Designing a minibinder for a DeoR/GlpR family regulator

A leucine in a loop, just past the end of a helix, marks the binding site on our target, a DeoR/GlpR family DNA-binding transcription regulator from Lacticaseibacillus. Other nonpolar residues lie nearby, along with several lysines and an arginine.

Target sequence: MKIEGRIIGSLILPKMTVFLGAGTTIYASADFLPKTKDINYVTNSDLIFRYLVSKDINVLLTGGFYHRTTNEFVGTIAEQTLSNYLFDLAFISTNGIFENQVTTSNFDEGNIQKAAMKRSKKNYIVADHTKFGKGDSFSFAELKDFDGLITDSKASRQELKILQTATKLLVGKG

Starting binder, 74 residues: MDDTEKRIEGFDLLEKSFKEGSDELFAKGKEYLLQMVDEYFDDFEQLFDYIKDNYGLDLDSQEAKDDFIKKMKQ

Co-folded model of the target and the binder:
């Protein structure tokens, strides 16, 4: 997770508008987020929002219906908030990637991330090796829809080769 | 190597150059980062803050900052 954060941080540059999805891997990477004041962070995550505020980092929280188990805001209000932005980058989370399908257990969680992706120039899926080969109830995207998969180095070489055929791999050096 | 890969590798090389005292690693990191620095950073002080925050490279003396700027402009 910390190695993924280094990659996430190095992709984020001054003057960018950046969406941060609600996920434990992205939240664990928060220490690597640049503190430069002219970066516009947007998130639907209560945890990421509180962390960024605690570091005096500018951030917008989408609002919406609160999903307590994932500490995130979802629903049409949250989605409509995102439609007002053009993101340079979106960092997207998942419960599991199965046969190139990016999946989640919650339809609303999938929808908010699709809404962010539709408004973003570059989309990165952030997932550690424990998410590979596992599917959940709802597919909201395919790996080919992303400009890259940010992951750790703990997946097998064969597994990484398969994933690399579907999207660019950004593997932590670690 | 696309621009995304260059950004990631460039900052890694820069960090390594400081740890090892290597002018070669610095030059290679610079090669990858120069256009991005010019496009996205208003000045070197913003860049210094960025690399401190993301890489722990704290240029805490004017001498260190001046040396960095000199190397970047070579």
């Amino acid at each position: 997770m910390k190695i993924e954060g280094r990659i996430i941080g190095s992709l984020i540059l001054p003057k960018m508008t950046v969406f941060l999805g609600a996920g434990t891997t992205i939240y664990a990477s928060a220490d690597f987020l640049p503190k430069t004041k002219d970066i516009n962070y947007v998130t639907n995550s209560d945890l990421i929002f509180r962390y960024l505020v605690s570091k005096d980092i500018n951030v917008l929280l989408t609002g919406g219906f609160y999903h307590r188990t994932t500490n995130e805001f979802v629903g049409t209000i949250a989605e409509q908030t995102l439609s007002n932005y053009l993101f340079d980058l979106a960092f997207i989370s998942t419960n599991g990637i199965f046969e190139n399908q990016v999946t989640t257990s919650n339809f609303d969680e999938g929808n908010i991330q699709k809404a962010a992706m539709k408004r973003s120039k570059k989309n990165y899926i952030v997932a550690d090796h424990t998410k590979f080969g596992k599917g959940d109830s709802f597919s909201f995207a395919e790996l080919k829809d992303f400009d890259g998969l940010i992951t750790d180095s703990k997946a097998s070489r064969q597994e990484l080769k398969i994933l690399q055929t579907a999207t660019k791999l950004l593997v932590g050096k670690g | 190597m696309d621009d995304t890969e260059k950004r990631i590798e460039g900052f890694d090389l820069l960090e390594k150059s400081f740890k090892e005292g290597s002018d070669e690693l610095f030059a290679k990191g610079k090669e990858y980062l120069l256009q991005m620095v010019d496009e996205y950073f208003d000045d070197f002080e913003q860049l210094f803050d960025y690399i401190k925050d993301n890489y722990g490279l704290d240029l805490d003396s004017q001498e260190a900052k001046d040396d960095f700027i000199k190397k970047m402009k070579q």

At the start, binder residues R7, M36, Y40 and Y50 surround that leucine, target L13, while acidic side chains pair with target R6, K15, K168 and K173. All structures and binding effects here are computed, and none has been tested by experiment. Each trial alters the template, meaning the best design so far.

Trial 1. R7->Q is predicted to make the binder bind more tightly than the template. Both side chains rest against target L13 from helix 1, but glutamine also hydrogen-bonds to the backbone of target S10 and L11. Binder F11 gains contact with target L13, while binder T4 leaves target L11. A neutral amide plausibly suits the backbone groups exposed at a helix end. The swap is kept.

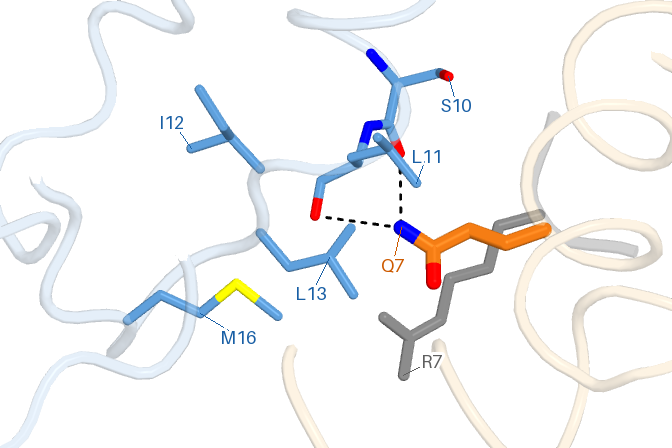
R7->Q beside target S10, L11 and L13, with the old side chain gray, the new one orange and target residues blue. Each close-up shows one of several predicted models, with close polar atoms joined by dashes; a bond that most other predictions lack is treated as absent in the text.

Trial 2. With E9->P and Y40->F, the modeled complex seems far more loosely bound. In the template, binder E9 has no steady partner, and Y40 in helix 2 lies against target L13 and M16. The variant cannot be placed reliably, so its contacts are unknown. Proline may disrupt helix 1, though the lost tyrosine hydroxyl could also matter. Neither swap is kept.

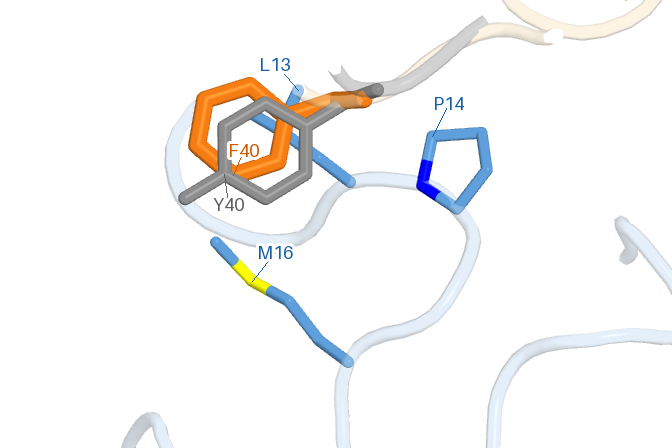
Y40->F, laid onto the earlier design's pose, near target L13, P14 and M16.

Trial 3. If E39->K is made, predicted binding is comparable. This helix 2 position only grazes target K15 with either charge, which may be why the reversal matters so little. The template stays.

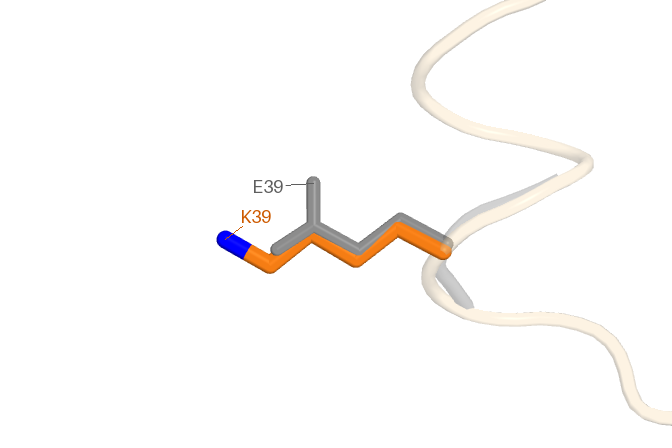
E39->K, with no target residue close enough to draw.

Trial 4. D53->R likely gives a looser binder, according to the prediction. The aspartate in helix 3 brushes target K35, whereas arginine finds no lasting partner, and a salt bridge from binder E5 to target K168 disappears. A positive charge may be unwelcome so near a lysine. The aspartate stays.

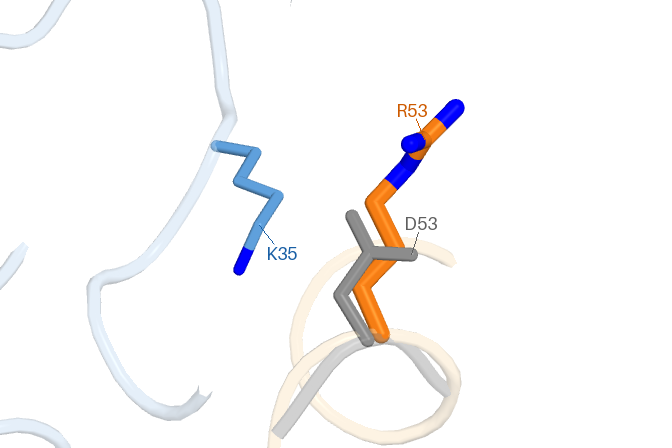
D53->R beside target K35.

Trial 5. With D42->N, the modeled complex seems more loosely bound. This loop aspartate forms a salt bridge with target K15 but also sits near the like charge of target D38. Asparagine removes both interactions and only skims the lysine. The bridge apparently outweighs the repulsion, and new contacts from binder T4 and F11 do not compensate. The swap is dropped.

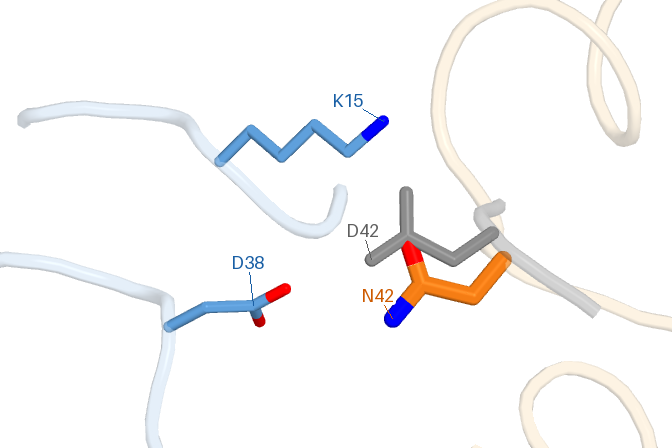
D42->N with target K15 and D38.

Trial 6. If D2->A and F41->Y are made, binding is expected to be far poorer. Alanine cannot supply the salt bridge that binder D2 makes with target K168, and tyrosine adds a hydroxyl to a loop ring resting on target L13 and P14. No dependable pose emerges, so either swap could be responsible. Both are discarded.

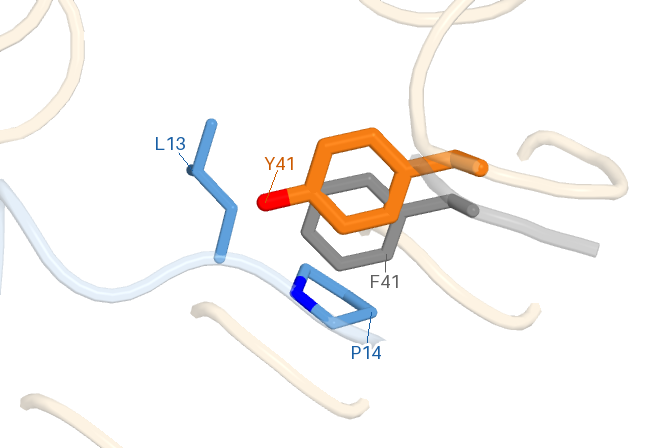
F41->Y beside target L13 and P14.

Trial 7. Q7->F with M36->Y is predicted to give a far looser binder. Both original side chains touch target L13, and the glutamine donates hydrogen bonds or accepts them in a way phenylalanine cannot. Two bulky rings may also crowd the leucine, but the variant has no trustworthy pose to check this against. The template stays.

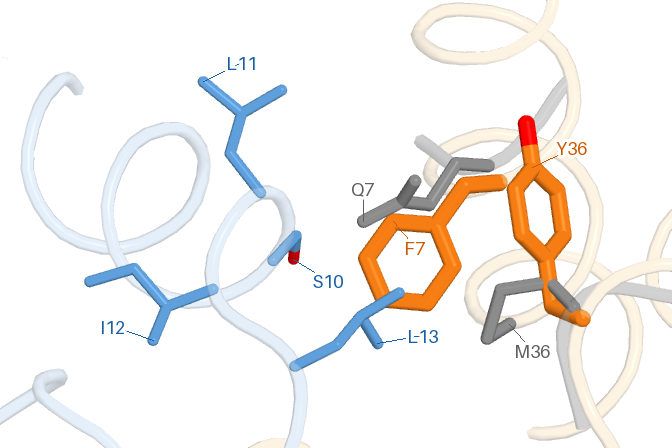
Q7->F and M36->Y with target S10, L11, I12 and L13.

Trial 8. With D12->Q, the modeled complex seems just as tightly bound. This helix 1 position trades a salt bridge with target R6 for a glancing contact with target K173, and binder E5 loses its bridge to target K168. Binder E15, which also pairs with target R6, perhaps covers the loss. The swap is not adopted.

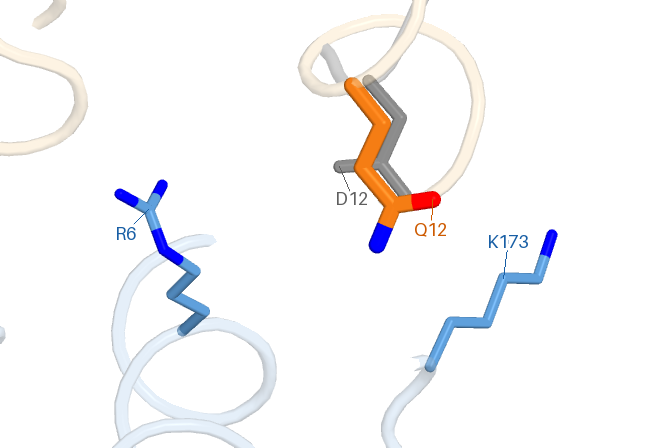
D12->Q with target R6 and K173.

Trial 9. If E5->D is made, computed binding is comparable. The shorter acid in helix 1 still bridges to target K168, so its length seems unimportant. The template keeps glutamate.

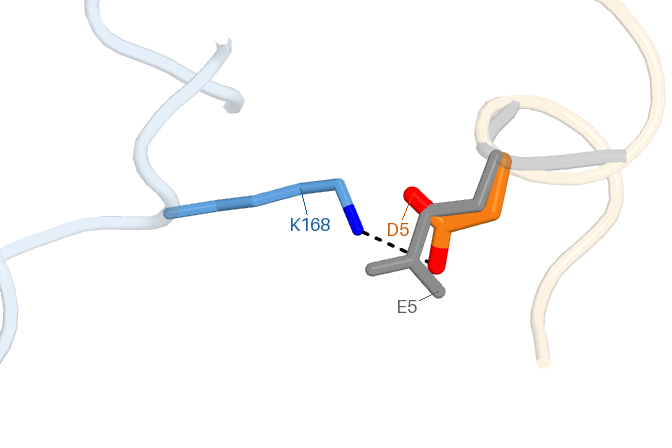
E5->D beside target K168.

Trial 10. Q46->H with N54->L is predicted to give a far tighter binder. Both sit in helix 3. Histidine stays against target P14 but gives up glutamine's hydrogen bond to target D38. Leucine keeps the contact with target P34 and also reaches target G9, plausibly covering this nonpolar patch better than an amide does. Elsewhere, binder F11 meets target S10, binder Y50 meets target T36, and binder D42 is no longer close to target D38, although polar links to target Y124 and K168 are lost. Neither swap can take the credit alone, and both enter the template.

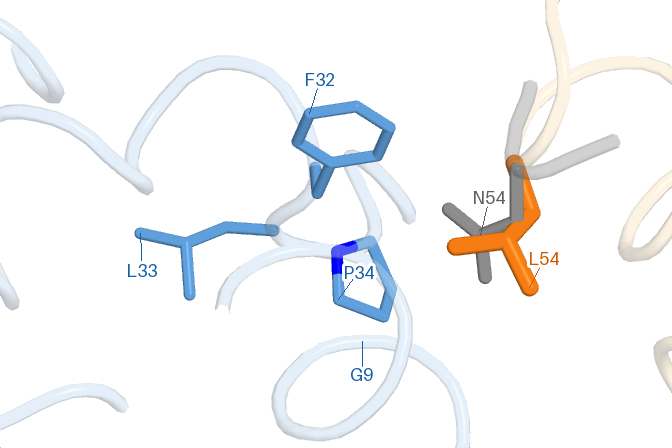
N54->L with target G9, F32, L33 and P34.

Trial 11. With L59->A, the modeled complex seems as tightly bound as before. Neither side chain at this loop position holds a contact with the target, which fits the outcome. Leucine stays.

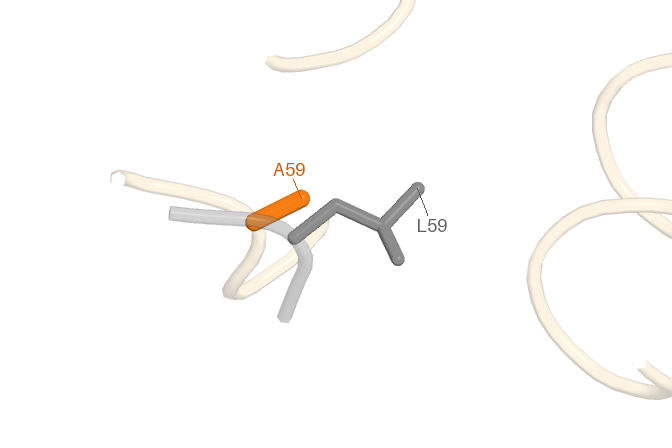
L59->A, with no target residue near enough to show.

Trial 12. If M36->E and F41->Y are made, predicted binding is far poorer. Glutamate loses methionine's contact with target L13, while tyrosine preserves the ring's packing on target L13 and P14. Binder V37 now touches the leucine, and binder Y50 exchanges contact with target T36 for a backbone hydrogen bond to target G9. A charge beside the nonpolar patch is a reasonable suspect, but F41->Y also appears in trial 6 and cannot be cleared. Both are dropped.

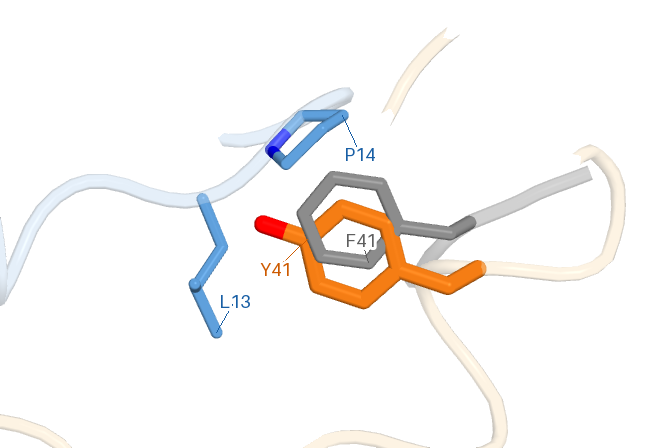
F41->Y against target L13 and P14.

Trial 13. D42->H is expected to make a far looser binder than the template. The salt bridge to target K15 becomes a hydrogen bond. Binder D12, H46 and Y50 lose contacts with target R6, P14 and T36 respectively, despite gains at target G9 and S10. Together with trial 5, this suggests that the position needs a negative charge more than mere polarity. Aspartate stays.

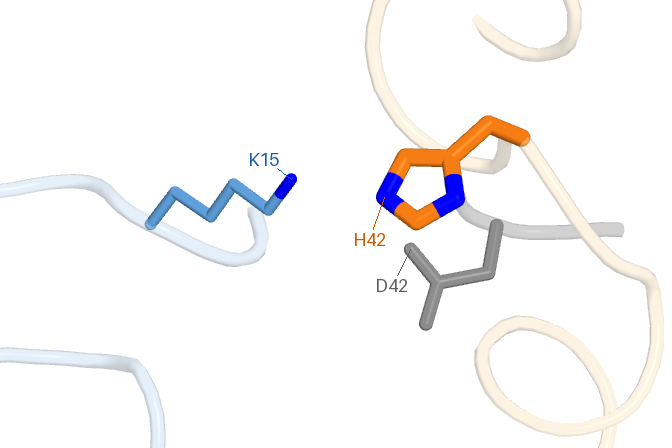
D42->H beside target K15.

Trial 14. With Y55->R, the modeled complex seems more tightly bound. Like tyrosine, this helix 3 arginine lies against target R6, and it adds a hydrogen bond to target S10. Binder Y50 gains packing on target L13 and I39, and binder D53 bonds to the backbone of target K35. These gains apparently outweigh bringing two positive charges together. The swap is kept.

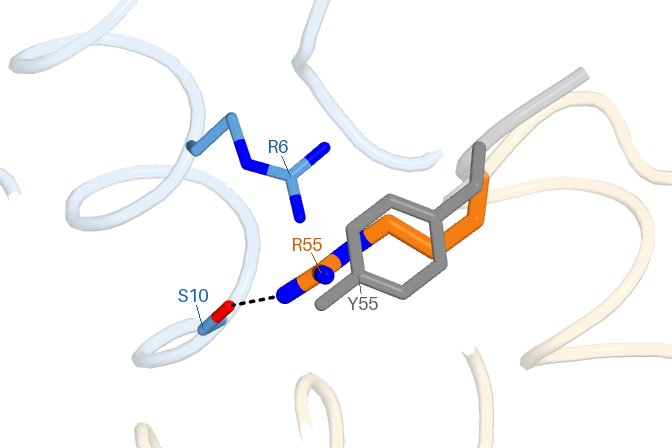
Y55->R with target R6 and S10.

Trial 15. If E15->D and Y40->W are made, binding is predicted to be poorer. Aspartate retains the bridge from helix 1 to target R6, and tryptophan adds target P14 to the existing contacts with L13 and M16. Binder D53 gains packing on target K35, while binder I8 leaves target S10. These contacts do not readily explain the decline. Neither swap is kept.

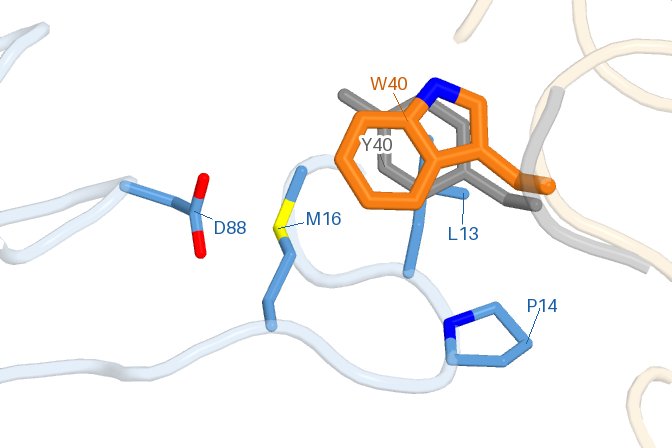
Y40->W with target L13, P14, M16 and D88.

Trial 16. Y50->F with R55->F is predicted to give a far looser binder. Without its hydroxyl, binder residue 50 loses the hydrogen bond to the backbone of target I12, and its packing on target L13 and I39 goes too. Binder residue 55 lets go of target R6 and S10, and binder I8 also leaves that serine. Lost hydrogen bonds probably contribute, but the two effects cannot be separated. The template stays.

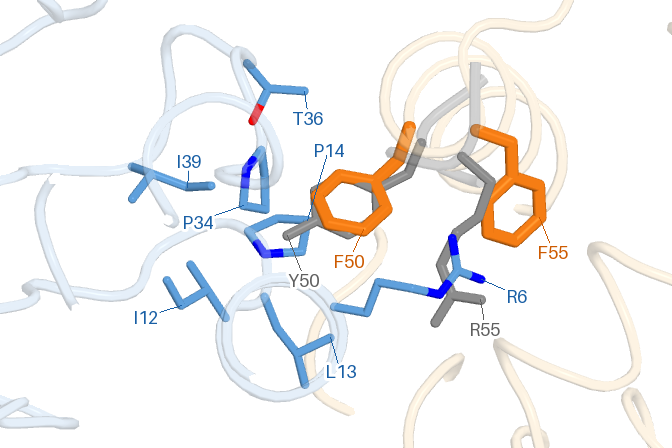
Y50->F and R55->F with target R6, I12, L13, P14, P34, T36 and I39.

The best design overall comes from trial 14. It carries R7->Q, Q46->H, N54->L and Y55->R, has a confidently modeled interface, and is predicted to bind far better than the start.

Final sequence: MDDTEKQIEGFDLLEKSFKEGSDELFAKGKEYLLQMVDEYFDDFEHLFDYIKDLRGLDLDSQEAKDDFIKKMKQ

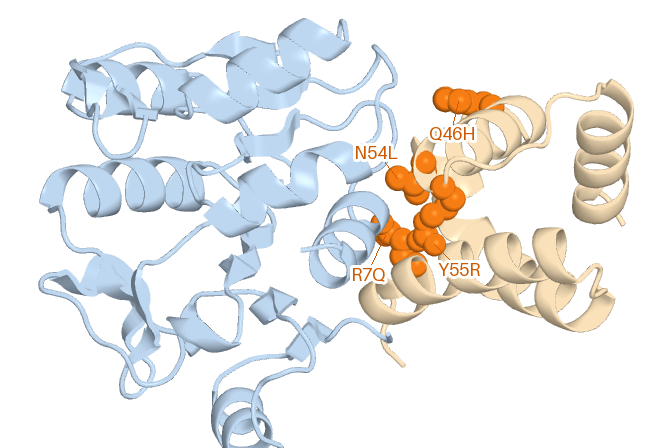
The whole final complex, with the target pale blue, the binder pale orange and side chains that differ from the start as orange spheres.

For this target, the predictions favor a nonpolar cover over its L13 and P14, supplied by binder F11, M36, Y40, F41 and Y50, with binder I8 against target L11 and L170. They favor binder H46 and L54 as a pair, reaching target P14, G9 and P34. Around this core they favor hydrogen-bonding side chains: an amide at binder position 7 and a tyrosine at 50 for the target backbone, and an arginine at 55 for target S10. Binder position 42 does best with an acid facing target K15, whereas positions 5, 12, 39 and 59 tolerate the swaps tried.

The predictions argue against neutralizing binder D42 or placing arginine at 53. On the less certain evidence of paired swaps, they also caution against proline in helix 1, charge or extra bulk around target L13, and phenylalanine in place of the hydrogen-bonding side chains.